Designing a nanobody against a glyoxalase

The target is a glyoxalase from Pseudomonadota, or possibly one domain of it.

Target sequence: MIGYVTLGTNNYDKAVAFYDALMGEMGAGRFMESDSFVAWATAPDAPSVCVIKPHDGKPATVGNGVMVALHVESPEKVDALYKKVLELGGTDEGEPGERMDGFYAAYFRDLDGNKLNFFAMTSA

Starting nanobody, numbered sequentially rather than by an antibody scheme: QVKLEESGGGSVQTGGSLRLTCAASGRIDSLEFMGWFRQAPGKEREFVSGIIVDFDATGYADSVKGRFTISRDNAKNTVDLQMNSLKPEDTAIYYCAASENFFGARSEEGMDYWGQGTQVTVSS

Structure prediction before any mutation:
Amino acid sequence: MIGYVTLGTNNYDKAVAFYDALMGEMGAGRFMESDSFVAWATAPDAPSVCVIKPHDGKPATVGNGVMVALHVESPEKVDALYKKVLELGGTDEGEPGERMDGFYAAYFRDLDGNKLNFFAMTSA
Amino acid sequence: QVKLEESGGGSVQTGGSLRLTCAASGRIDSLEFMGWFRQAPGKEREFVSGIIVDFDATGYADSVKGRFTISRDNAKNTVDLQMNSLKPEDTAIYYCAASENFFGARSEEGMDYWGQGTQVTVSS
């Protein structure tokens, strides 16, 4: 259903390095790129996470209430990716843990303040 | 409703160069992705290179990175594939392809329009 999501940055080189490392841990590589845009995906027809310099040339801002949730295969992977985010300079927004209804997640912000999580389902 | 015509194929020795051109005509305003696929004898058609029209973002198969360059000419509605340092493994029919949706576009199944193909032969 979702084809891609773009995350705005004011720190393009650093944001690209952050996402290269983070997406690499998820098995995703750069799929399309330019001087102002990079898209990562796990496969040619998979959804992608993108980093972009805003098209209008103005500073990127964080949308209040916007969050990108990244599905991963296990709570152990959530823990590992969260730890990796902190090593890469990301900011904690909620330590790994089970939420209501068998939903295991960790929340963070990237280097531009965009909010994301990693989550896995545990109720099976 | 969109027509794609390839040109520039031919024969060259190992280490040589060729430039392929794809001209698009018809209702081209709806295209978000243009690119090249290739099919070697006895193999499935595979992604070679593509460009996302709106972002001017490019992508390459690992086997051609650093040797092939894709570019677009807005004035002529053409997409070129400059192929340098050609190897016998690059021998294939090269197809221009286009899609109205750029994600999933690196897959054969994601393409809406196809050219007839042009033969590229690289001899030892």

Every structure here is computed, and every verdict on binding comes from a predicted interface rather than a measurement.

The first mutant carries F103L in CDR3, and against the starting design, our initial reference, its predicted effect is negative. Nanobody F103 rests on target G3, whereas the leucine version cannot be placed reliably. Glycine leaves the backbone exposed, and a flat ring probably covers that surface better than a branched side chain. F103 stays.

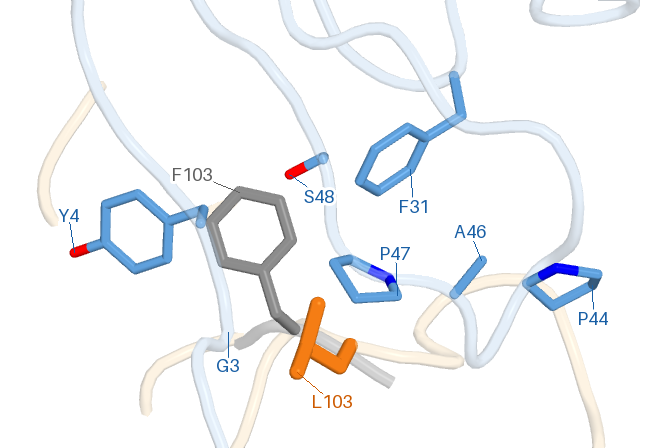
F103L near target G3 and Y4, with the old side chain gray, the new one orange and target residues blue. In every panel, a dashed line is a polar contact in that particular model; the text counts only contacts that most of the models share.

Pairing D54E in CDR2 with G104R in CDR3 has a positive predicted effect. D54 has no consistent partner, while the longer E54 just reaches target H55. G104 grazes target P44 and D45, and R104 grazes only P44. Such faint contacts do not explain the gain, and neither replacement can be credited alone. This mutant becomes the reference.

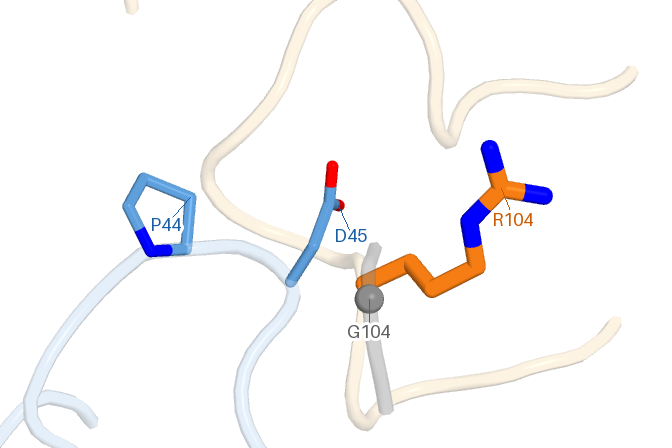
G104R beside target P44 and D45.

For F55M with F102L, the predicted effect is negative. In the reference, nanobody F55 lies against target F37, I52 and H55, and F102 meets target Y4. The mutant has no dependable docked arrangement. Losing ring-to-ring packing is a plausible cause, though either site could be responsible, and both replacements are dropped.

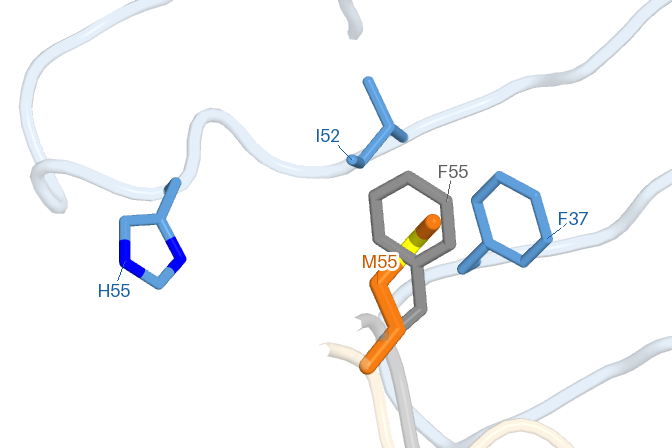
F55M among target F37, I52 and H55.

F102W on its own gives a positive predicted effect. Where phenylalanine reaches only target Y4, tryptophan also meets F31, F37 and A39. The larger indole appears to span a hydrophobic, largely aromatic patch on the target's strands. As the only replacement it earns the credit, and W102 joins the reference.

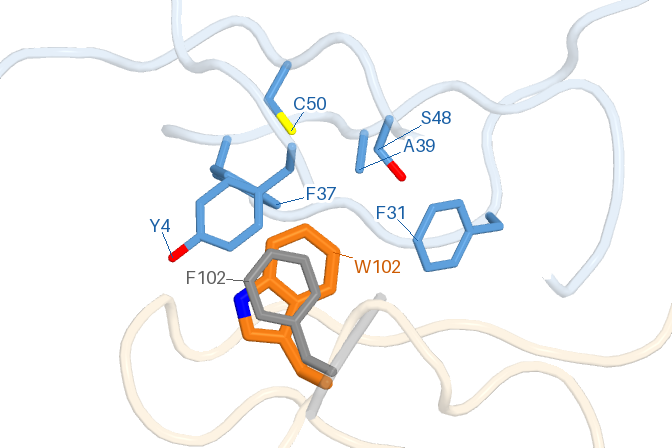
F102W with target Y4, F31, F37 and A39.

G50V together with W102Y has a strongly negative predicted effect. Nanobody G50 only brushes target M32, W102 covers the aromatic patch, and the mutant yields no trustworthy complex to compare. Valine may crowd the space near M32, tyrosine may cover too little of the patch, or both. The reference is unchanged.

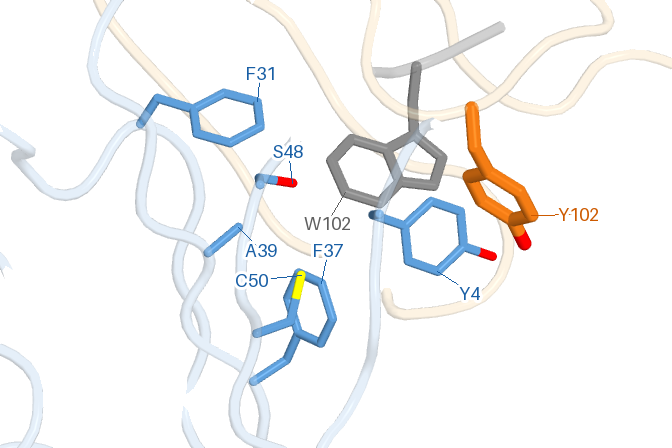
W102Y facing target Y4, F31, F37 and A39.

The next mutant combines G59F and F103S, and the predicted effect is strongly negative. In the reference, G59 skims target F31 and M32, while F103 now covers both target G3 and Y4. The mutant's placement is uncertain. Serine removes a ring that already looked useful in the F103L comparison, and phenylalanine may be too bulky for position 59. Neither is kept.

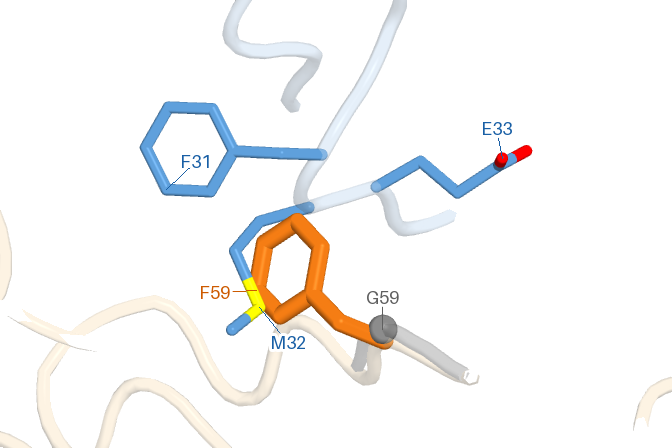
G59F laid onto the earlier design's pose, near target F31, M32 and E33.

With G50P and F55Y, both in CDR2, the predicted effect is strongly negative. P50 presses on target M32, which glycine hardly reaches. Y55 retains phenylalanine's packing against target F37 and I52 and adds a backbone hydrogen bond to target S34. Nanobody R106 also gains a hydrogen bond to the backbone of target A46. These added contacts do not explain the loss. Proline might strain the nanobody's own backbone, but that is an inference. The pair is discarded.

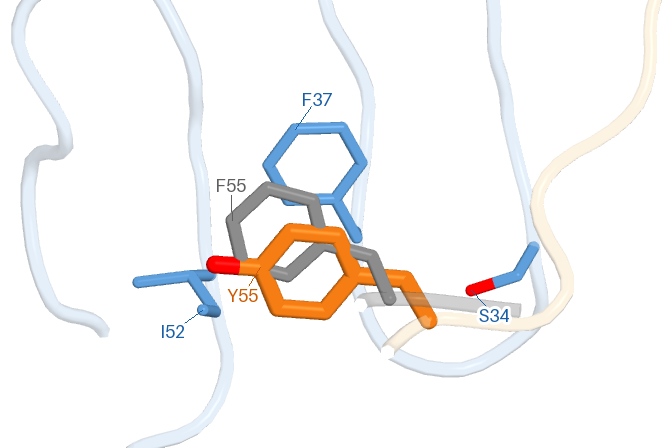
F55Y next to target S34, F37 and I52.

G59R plus R106T produces a large negative predicted effect. Nanobody R106 lies along target F31 and P44 and hydrogen-bonds to the backbone of target A43, while G59 sits at the edge of target F31 and M32. No reliable binding geometry emerges for the mutant. Threonine is probably too short to do arginine's job, and position 59 may again lack room, so the reference stands.

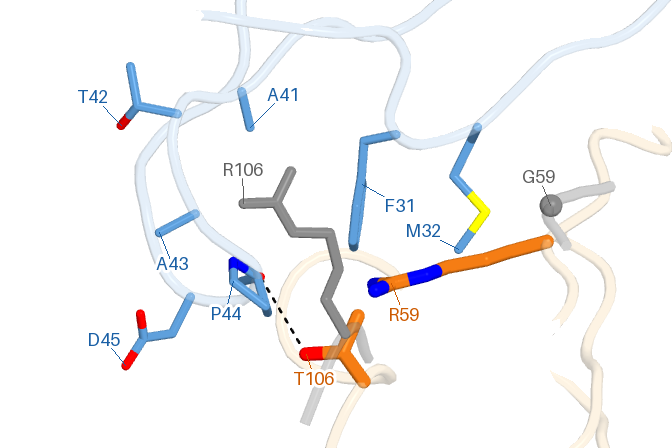
R106T and G59R around target F31, M32, A43 and P44.

The predicted effect of A57M with T58Y is strongly negative. Nanobody A57 nestles against target M32, E33 and F37, and T58 forms a backbone-to-backbone hydrogen bond with target E33. The mutant's contacts are too uncertain to read. Such a bond needs the chains close together, and larger side chains could push them apart. A57 and T58 remain.

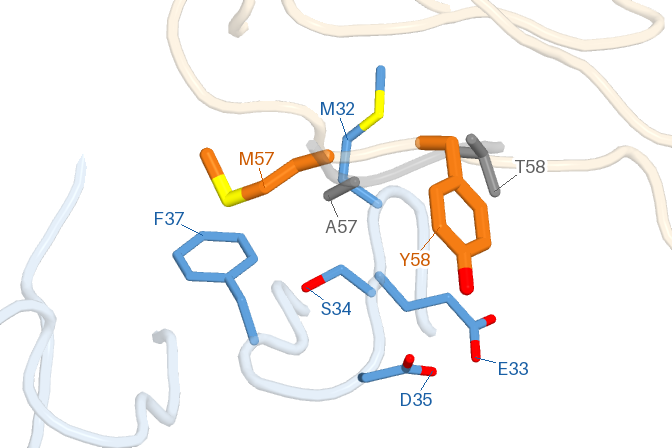
A57M and T58Y alongside target M32, E33 and F37.

Combining F55V and S107L has a positive predicted effect. V55 gives up target I52 but keeps F37 and gains a backbone hydrogen bond to target S34, and the nanobody's own I52 now reaches target F37. Whereas S107 only grazes target P44, L107 lies against P44 and D45, plausibly because leucine suits the nonpolar proline ring. Either replacement could be behind the gain, and both enter the reference.

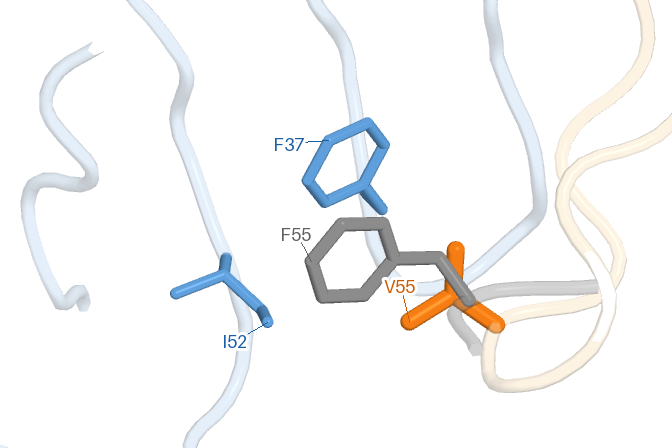
F55V beside target F37 and I52.

When V55Y comes with W102F, the predicted effect is negative. Y55 keeps valine's contacts with target S34 and F37 and adds target I52. F102, however, holds only target Y4 and F37, losing tryptophan's contacts with F31, A39 and C50. Given the earlier F102W result, the smaller ring is the likelier cause. The reference keeps V55 and W102.

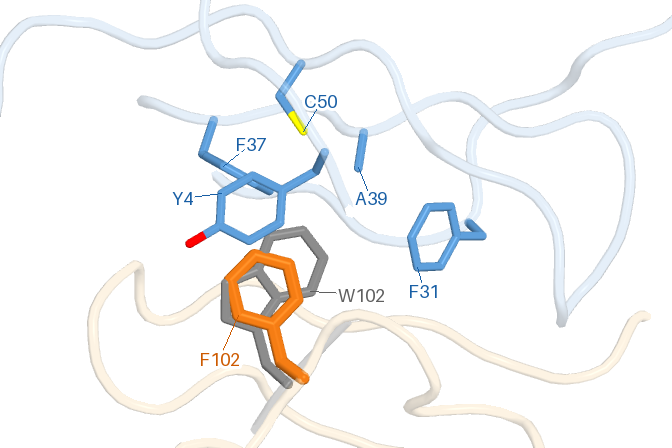
W102F among target Y4, F31, F37, A39 and C50.

For V55L with G59E, the predicted effect is strongly negative. The reference has V55 against target F37 and bonded to S34, with G59 just touching target F31 and M32, but the mutant cannot be docked with confidence. Aromatic, basic and acidic residues at position 59 have now all accompanied large losses. That suggests a need for glycine, although none was tested alone. Both replacements are set aside.

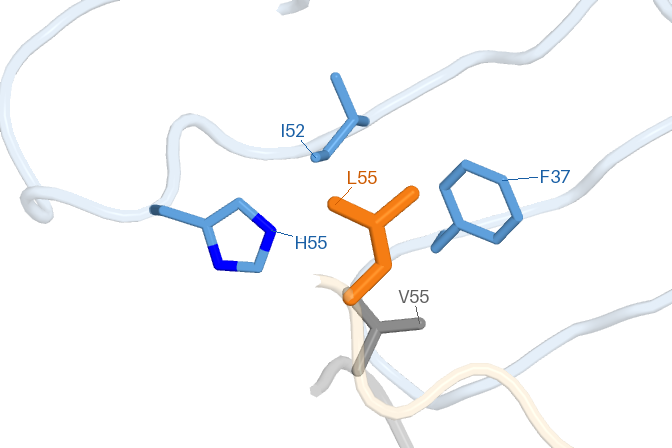
V55L near target F37, I52 and H55.

T58Y paired with W102I has a large negative predicted effect. T58 supplies the backbone bond to target E33, and W102 spans target Y4, F31, F37, A39 and C50. There is no credible model of the new contacts. Isoleucine is unlikely to match the indole's broad face, but T58Y also appeared in an earlier large loss, so the blame cannot be divided. Neither carries forward.

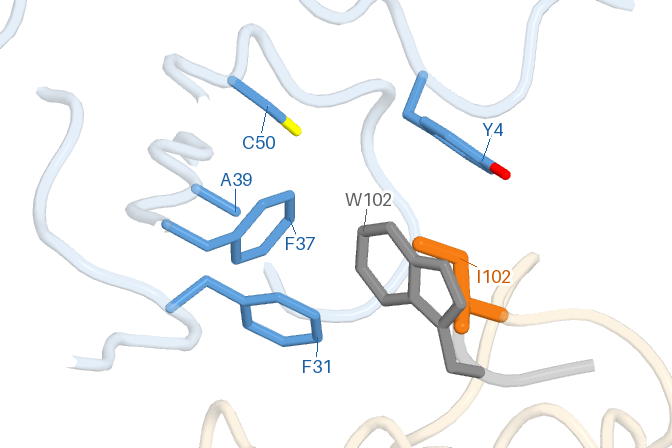
W102I with target Y4, F31, F37, A39 and C50.

V55Y, this time with N101S, has a positive predicted effect. Tyrosine preserves the backbone bond to target S34 and the packing on F37, and extends to target I52. Neither asparagine nor serine at nanobody position 101 makes a stable target contact. The wider packing is the visible explanation, though S101 could act indirectly through the shape of CDR3. The result also suggests that the earlier mutants containing Y55 suffered from their other replacements. This pair joins the reference.

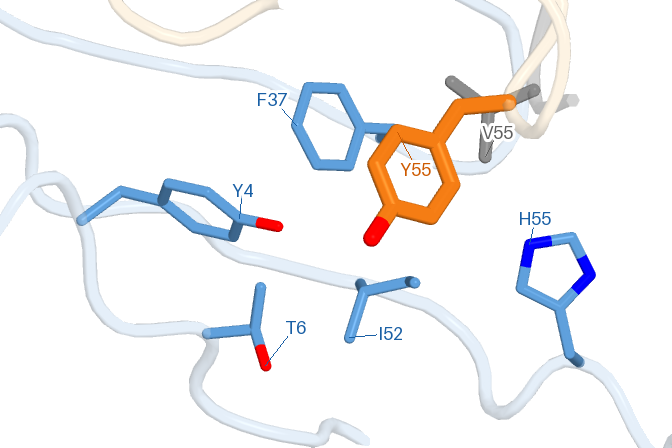
V55Y amid target Y4, T6, F37, I52 and H55.

Made alone, Y55G has a negative predicted effect. Glycine loses tyrosine's packing on target F37 and I52, and the hydrogen bond to target S34 fades to a light touch. Nanobody I52 also lets go of target F37, and a new contact between W102 and target M32 evidently does not compensate. A side chain here seems to help seat CDR2, so Y55 stays.

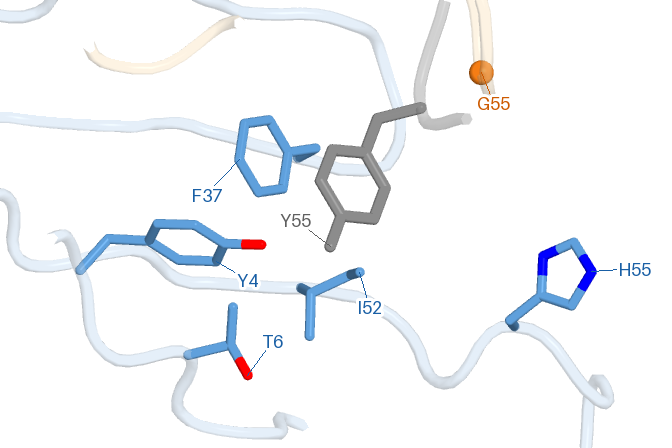
Y55G near target Y4, T6, F37, I52 and H55.

The best design overall is the mutant that added V55Y and N101S. Relative to the start it carries D54E, F55Y, N101S, F102W, G104R and S107L. Their combined predicted effect is strongly positive, and the interface is modelled with confidence.

Final sequence: QVKLEESGGGSVQTGGSLRLTCAASGRIDSLEFMGWFRQAPGKEREFVSGIIVEYDATGYADSVKGRFTISRDNAKNTVDLQMNSLKPEDTAIYYCAASESWFRARLEEGMDYWGQGTQVTVSS

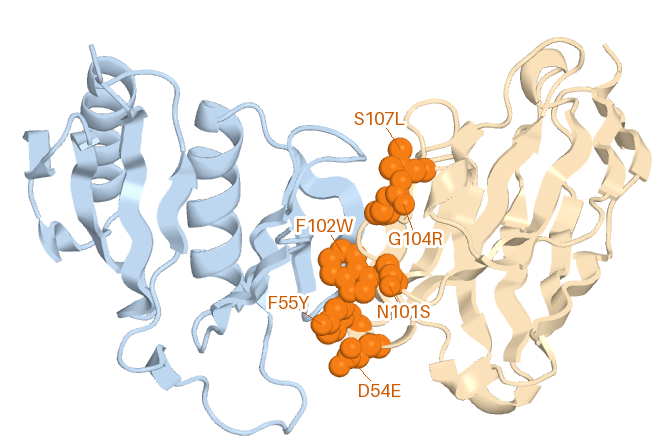
The whole final complex, with the target pale blue, the nanobody pale orange and side chains that differ from the start as orange spheres.

Against this target, the predictions favor broad hydrophobic coverage of the strands. The clearest preferences are in CDR3: tryptophan at 102 across target Y4, F31, F37, A39 and C50, and phenylalanine at 103 over target G3 and Y4. Less directly, they support a long arginine at 106 along target F31 and P44, and a nonpolar leucine at 107 against target P44 and D45.

In CDR2, they favor a side chain at 55 that packs against target F37. Valine can serve, while tyrosine also reaches target I52. Nanobody I52 and A57, together with F33 from CDR1, gather around target M32, and the backbone of T58 pairs with that of target E33.

The predictions argue against shrinking the rings at 102 and 103 or stripping position 55 to glycine. They also disfavor added bulk at nanobody G50, A57, T58 and G59. That evidence comes only from paired replacements, but it suggests keeping residues small where the binder runs close to target F31 through E33.